Student: The target is the LysR substrate-binding domain-containing protein from Halomonas.

Target sequence: MVNAEDLKRDVLVPDHLVVLVAKGHPLSNQSRISFHEVVGLPMVGLSEESALQAQIEEQARQLGASLTLRIRMKGFGELCNLVAHQVGIAIIPKGIAQQWLQRYDLSVVNLNDPWAKRQLCLCYRDEASLSPAMQSLFTHLRLP

Starting minibinder: NKIKLSKEEQEKYLKIFGNRENIEAIVKQVSKEGDLFVEASGTGGRLPVDELIEFSVEQAKKLEKLLAQ

All structures and binding changes here come from computer predictions, not laboratory measurements.

The first trial swaps the binder's asparagine 1 to methionine, tyrosine 13 to glutamine and phenylalanine 55 to leucine. On the target, the asparagine touches Val11 and Arg142, the tyrosine Ser136, Thr139 and Leu143, and the phenylalanine Leu12, Val13, Leu120 and Leu141. Is this a help or a liability?

Tutor: A large predicted liability, leaving no reliable placement for the binder. Leucine may underfill the phenylalanine's hydrophobic pocket, though no swap is isolated. Throughout, swapped residues are the binder's, and three-letter names are the target's unless marked otherwise.

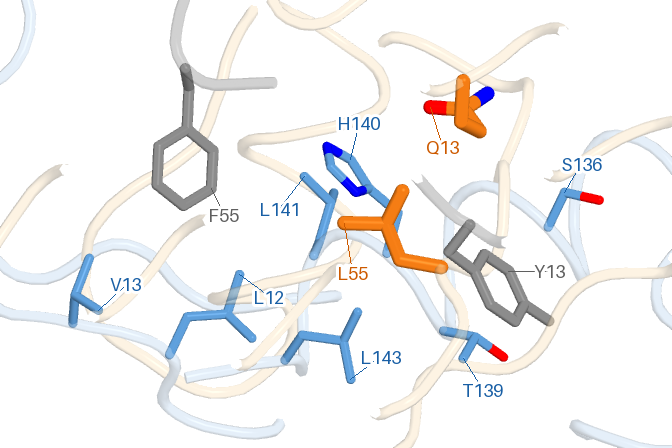
Phenylalanine 55 to leucine and tyrosine 13 to glutamine, overlaid on the earlier pose near Leu12, Leu141 and Leu143, with old side chains gray, new ones orange and target residues blue. These views use one predicted model apiece and draw its polar contacts as dashes; only those that persist from model to model count as bonds in the text.

Student: Take lysine 2 to arginine and glutamate 54 to isoleucine. The lysine grazes Arg142; the glutamate meets Ile96 and Gln99. Might predicted binding be poorer?

Tutor: Yes, far poorer binding is expected, again without a dependable pose. Isoleucine may suit this partly polar site badly, but there are no contacts to judge by.

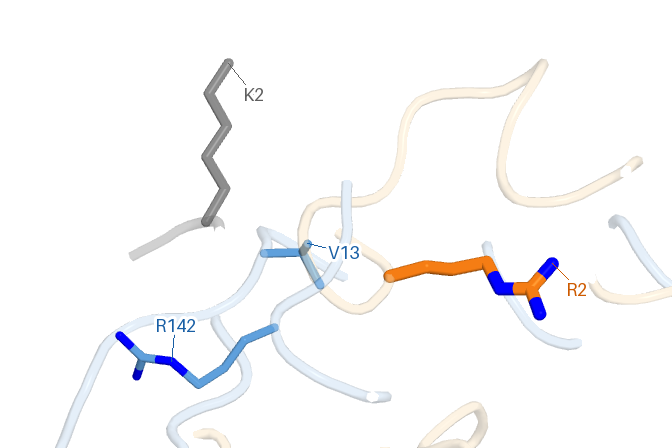
Lysine 2 to arginine, overlaid on the earlier pose near Val13 and Arg142.

Student: Would asparagine 1 to methionine, serine 31 to histidine and proline 48 to aspartate be expected to raise or lower binding? Only the asparagine has steady contacts.

Tutor: Raise it, the predictions say, making this the best design so far. The methionine hydrogen-bonds backbone to backbone with Val11, the aspartate brushes Glu49 and Ser50, and the histidine makes no steady contact. New packing appears on Phe76, Gly95 and Gln119, so the binder may settle more closely. All three swaps carry forward.

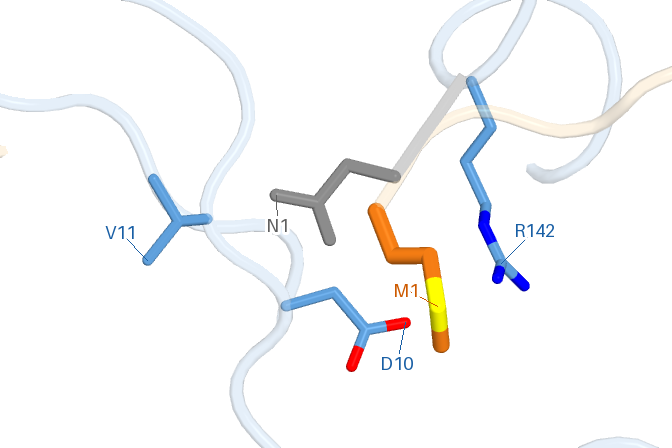
Asparagine 1 to methionine, beside Asp10, Val11 and Arg142.

Student: Consider arginine 46 to tyrosine, leucine 52 to phenylalanine and lysine 62 to proline. The originals only skim Ala51, Leu137 and Leu141, and Val13 and Pro144, respectively. Is predicted affinity gained or lost?

Tutor: Predicted affinity falls sharply. The phenylalanine packs against both leucines, but a backbone bond to Arg142 disappears. Proline may disrupt the binder's third helix.

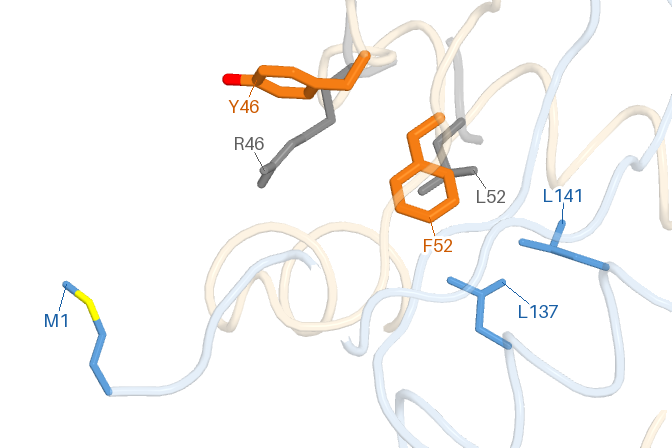
Leucine 52 to phenylalanine and arginine 46 to tyrosine, with target Met1, Leu137 and Leu141.

Student: Do glutamate 33 to histidine, valine 38 to methionine and leucine 66 to phenylalanine give better computed affinity? The glutamate hydrogen-bonds to Ser131, the valine rests on Leu120 and the leucine on Pro144.

Tutor: No, poorer predicted affinity. The methionine reaches further, to Cys121, Leu122 and Leu141, but the Ser131 bond and Pro144 contact vanish, perhaps outweighing that.

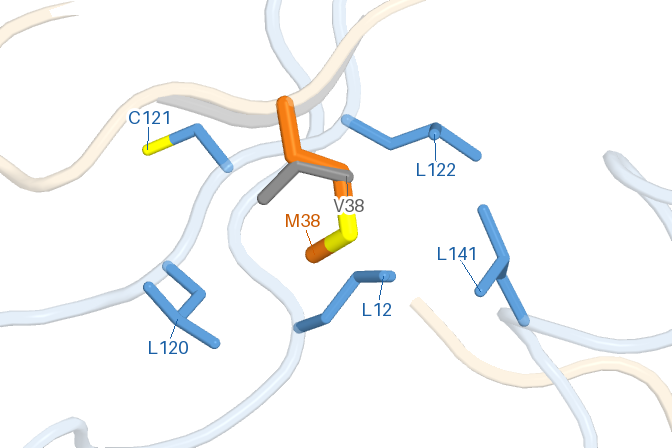
Valine 38 to methionine, among Leu120, Cys121, Leu122 and Leu141.

Student: Do tyrosine 13 to glutamine and leucine 66 to arginine help or hurt? The tyrosine lies across Ser136, Thr139 and Leu143, the leucine against Pro144.

Tutor: They improve predicted binding, and both join the best design so far. The glutamine retains Thr139 and Leu143. The arginine still packs on Pro144 and adds a hydrogen bond to its backbone, plausibly securing the target's tail. With methionine 1 and glutamine 13 both accommodated, leucine 55 becomes the first trial's main suspect.

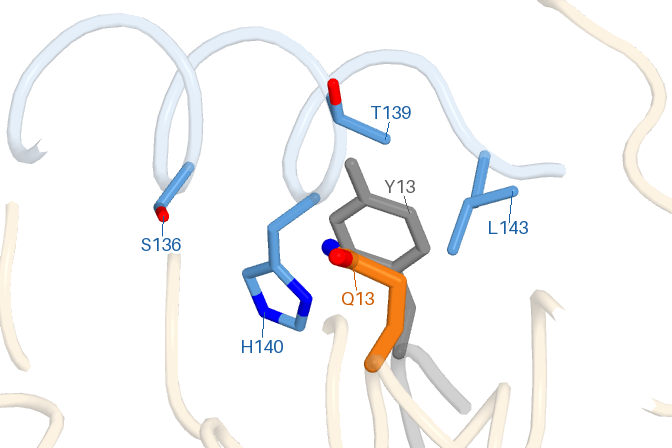
Tyrosine 13 to glutamine, near Ser136, Thr139 and Leu143.

Student: Next come methionine 1 to asparagine, phenylalanine 17 to tyrosine and aspartate 48 to proline. The methionine holds Val11 and Arg142, the phenylalanine covers Ser136, Leu137 and His140, and the aspartate skims Glu49 through Ala51. Might modelled binding suffer?

Tutor: Yes, it is expected to be much weaker. The tyrosine adds hydrogen bonds to Ser136 and Leu137, but the asparagine trades Val11 for Asp10, the proline loses touch, and the binder's Gln13 loses its packing. Reversing earlier swaps may contribute.

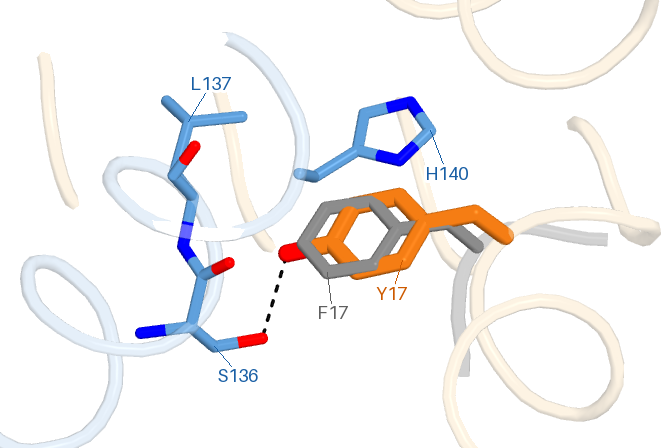
Phenylalanine 17 to tyrosine, against Ser136, Leu137 and His140.

Student: Would glycine 44 to glutamate, glutamate 54 to serine and glutamine 59 to tryptophan be predicted to raise or lower binding? The glycine grazes Ala51, Gln55 and Arg118; the glutamate touches Phe76, Ile96 and Gln99; the glutamine touches His140 and Leu143.

Tutor: Lower it, according to the prediction. The tryptophan adds Val13 and Leu141, but the serine misses Phe76 and the new glutamate has no steady partner. The binder's Thr43 loses its bond to Gln55, so that loop may need glycine's flexibility.

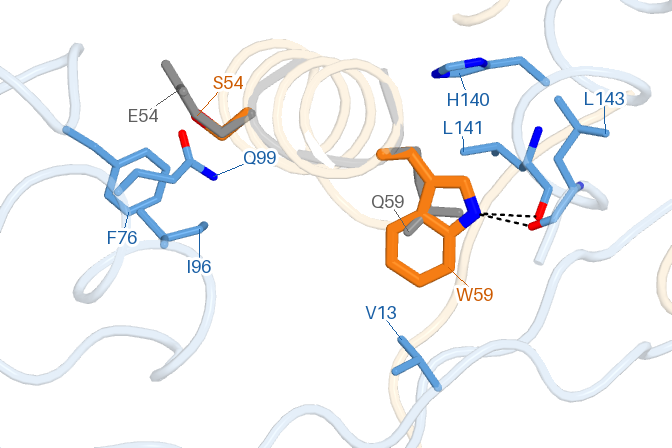
Glutamine 59 to tryptophan and glutamate 54 to serine, with Val13, Phe76, Ile96 and His140.

Student: What about methionine 1 to asparagine, glutamine 13 to tyrosine and phenylalanine 17 to lysine? The methionine holds Val11 and Arg142, the glutamine Thr139 and Leu143, and the phenylalanine Ser136, Leu137 and His140. Does computed affinity grow or shrink?

Tutor: It shrinks greatly in the prediction, and none of these positions keeps a steady contact. The first two swaps restore starting residues, so I suspect the lysine, a charge facing hydrophobic Leu137.

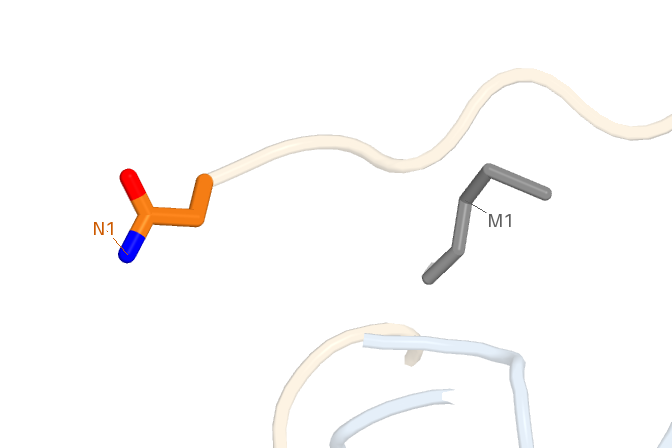
Methionine 1 to asparagine, with the old binder overlaid on the new pose and no target residue close enough to draw.

Student: Is modelled affinity better with phenylalanine 37 to tyrosine, glutamate 51 to lysine and alanine 60 to leucine? The phenylalanine touches Leu7 and Cys123, the glutamate forms a salt bridge with Arg118 near Asp15, and the alanine grazes His140.

Tutor: No, predicted affinity is far poorer. The tyrosine keeps Cys123 but loses Leu7, and the leucine still only grazes. The lysine removes the salt bridge, a plausible cost despite ending the like-charge pairing with Asp15.

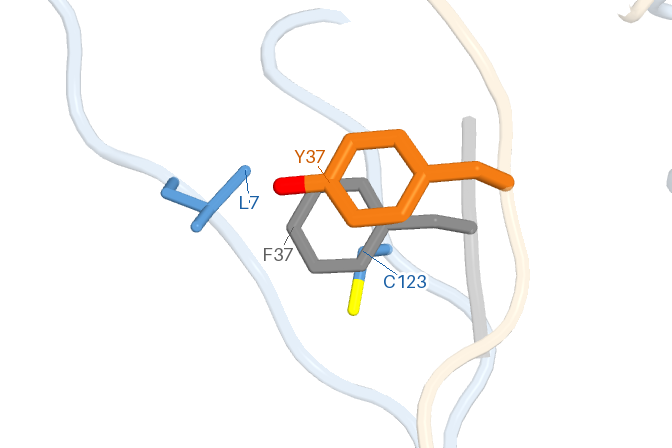
Phenylalanine 37 to tyrosine, with Leu7 and Cys123.

Student: Are isoleucine 3 to glutamate, leucine 47 to tryptophan and glutamine 59 to tyrosine an improvement or a liability? The isoleucine nestles against Thr139, Arg142 and Leu143, the leucine against Leu120, and the glutamine against His140 and Leu143.

Tutor: A serious liability, as modelled. Both rings find packing, but the glutamate detaches and the Arg118 salt bridge breaks. Position 3 probably needs a hydrophobic side chain, and the tryptophan may crowd its neighbors.

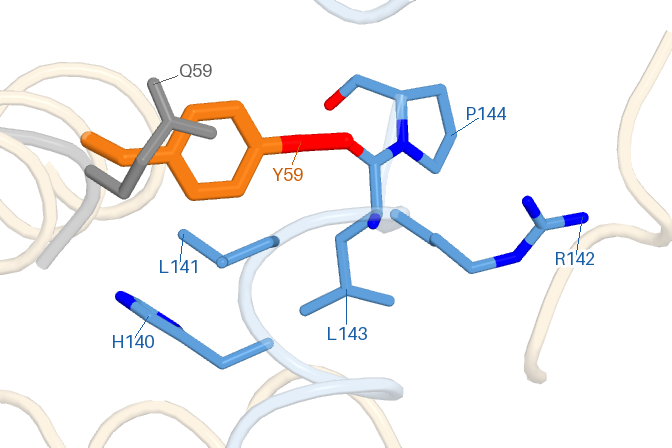
Glutamine 59 to tyrosine, near His140, Leu141 and Leu143.

Student: Might alanine 40 to lysine and aspartate 50 to glutamate be expected to weaken binding? The alanine sits against Arg118; the aspartate brushes Lys74 and Phe76.

Tutor: Yes, weaker binding is expected. The glutamate packs on Phe76, but the lysine brings positive charge beside Arg118, suggesting repulsion.

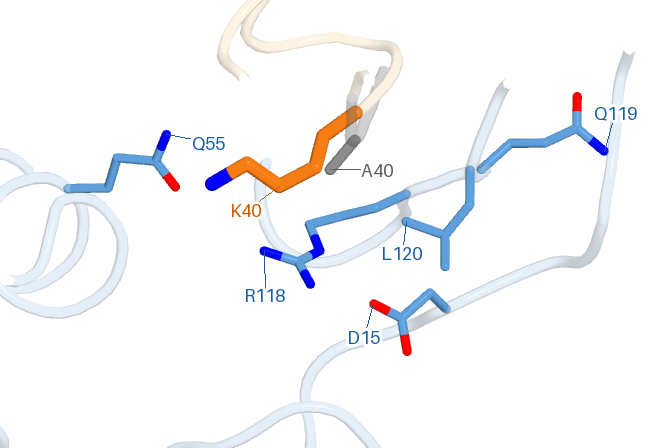
Alanine 40 to lysine, near Asp15 and Arg118.

Student: Which way would leucine 36 to alanine, valine 38 to alanine and aspartate 48 to glutamate move predicted binding? The leucine lies among Leu122, Tyr124, Met134, Leu137 and Phe138, the valine on Leu120, and the aspartate lightly by Ser50.

Tutor: Far down, most likely. Alanine 36 loses Leu122 and Leu137, alanine 38 hardly reaches Leu120, and the glutamate stays peripheral. The small side chains probably leave hydrophobic space unfilled.

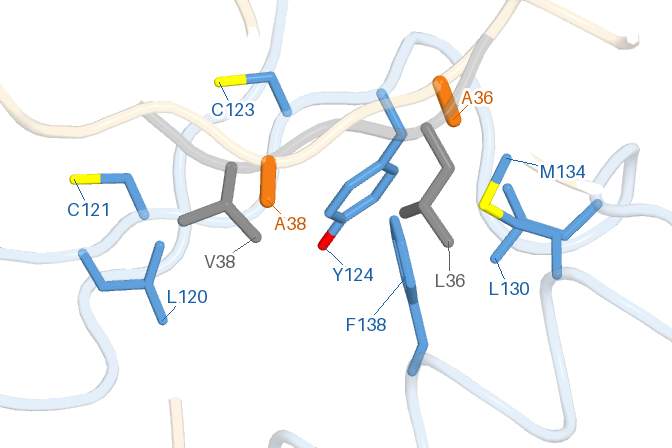
Leucine 36 to alanine and valine 38 to alanine, with Leu120, Tyr124, Met134 and Phe138.

Student: Do phenylalanine 17 to serine, aspartate 35 to tryptophan and leucine 47 to valine gain or lose computed affinity? The phenylalanine contacts Ser136, Leu137 and His140, the aspartate Met134, and the leucine Leu120.

Tutor: They lose much of the predicted affinity. The tryptophan adds Val2 and Arg125, and the serine hydrogen-bonds to His140. However, the serine leaves Leu137 and the valine scarcely reaches Leu120, so lost packing may dominate.

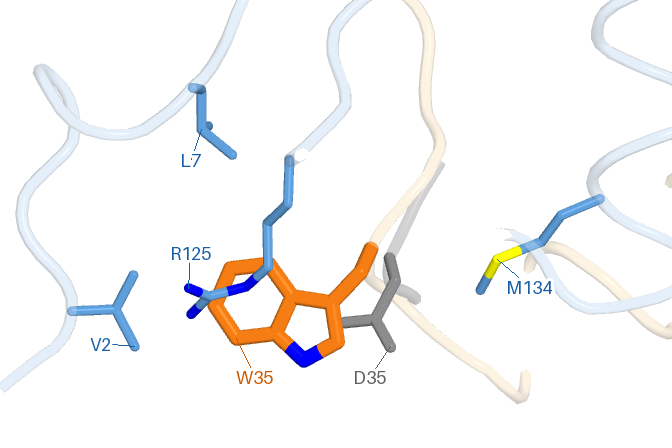
Aspartate 35 to tryptophan, with Val2, Arg125 and Met134.

Student: Do lysine 2 to isoleucine, phenylalanine 17 to methionine and alanine 40 to arginine yield better modelled affinity? The lysine skims Leu12, Arg142 and Pro144, the phenylalanine covers Ser136, Leu137 and His140, and the alanine meets Arg118.

Tutor: No, much poorer in the prediction. The isoleucine packs on Pro144, while the methionine loses Ser136. The arginine forms a salt bridge with Asp15 but, like the earlier lysine, may be repelled by Arg118.

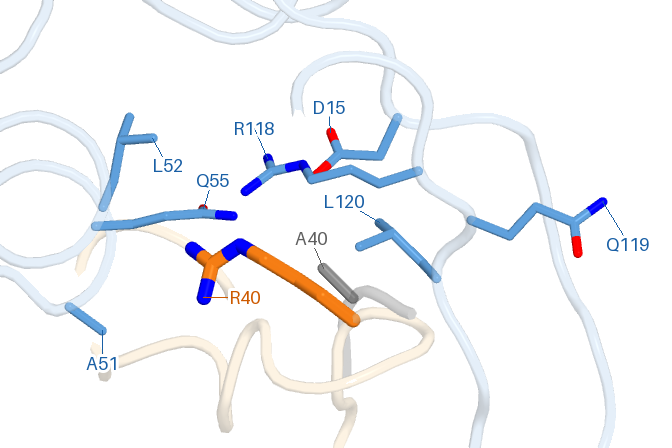
Alanine 40 to arginine, near Asp15 and Arg118.

Student: Do glutamate 33 to arginine, glutamate 39 to valine and glutamate 51 to lysine help or harm? These glutamates pair with Ser131, Arg9 and Arg118, respectively.

Tutor: They greatly harm predicted binding. Packing on Met134, Cys123 and Phe76 survives, but all those polar pairings go, suggesting that this surface prefers acidic partners.

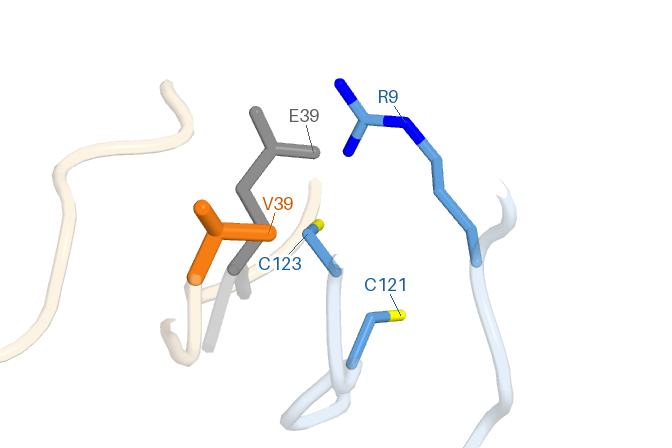
Glutamate 39 to valine, with Arg9, Cys121 and Cys123.

Student: Which design is best overall, and what does this target want?

Tutor: The sixth trial's design, predicted to bind far better than the start, with a confidently modelled interface. It carries the binder's Met1, Gln13, His31, Asp48 and Arg66.

Final sequence: MKIKLSKEEQEKQLKIFGNRENIEAIVKQVHKEGDLFVEASGTGGRLDVDELIEFSVEQAKKLEKRLAQ

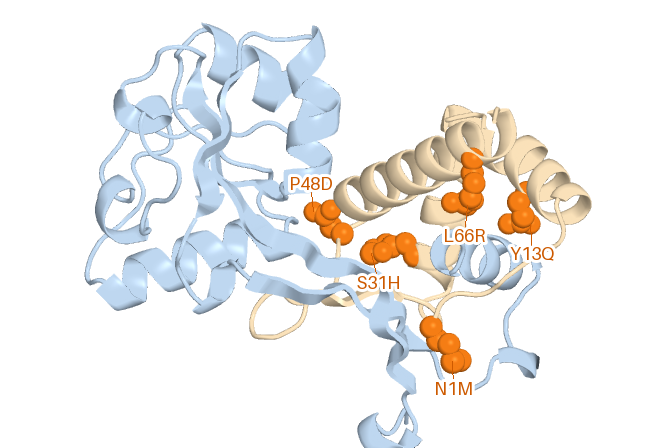
The final complex, with the target pale blue, the binder pale orange and the changed side chains as orange spheres.

Tutor: The swaps came in groups, so individual preferences are inferences. The predictions favor a binder strand, residues 37 to 41, pairing its backbone with the target's Gln119, Cys121 and Cys123. Around it they favor hydrophobic binder side chains: Leu36 and Phe17 against the target's Leu137, Val38 and Leu47 against its Leu120, Phe55 in the pocket by its Leu12 and Leu141, and Ile3 by its Leu143.

They also favor binder glutamates at 33, 39 and 51, facing the target's Ser131, Arg9 and Arg118, a small residue at 40, and an arginine at 66 reaching its Pro144. They disfavor shrinking or charging the hydrophobic anchors, placing positive charge near Arg118, and putting proline within the third helix. Extra contacts from bulkier side chains are no guarantee of better predicted binding.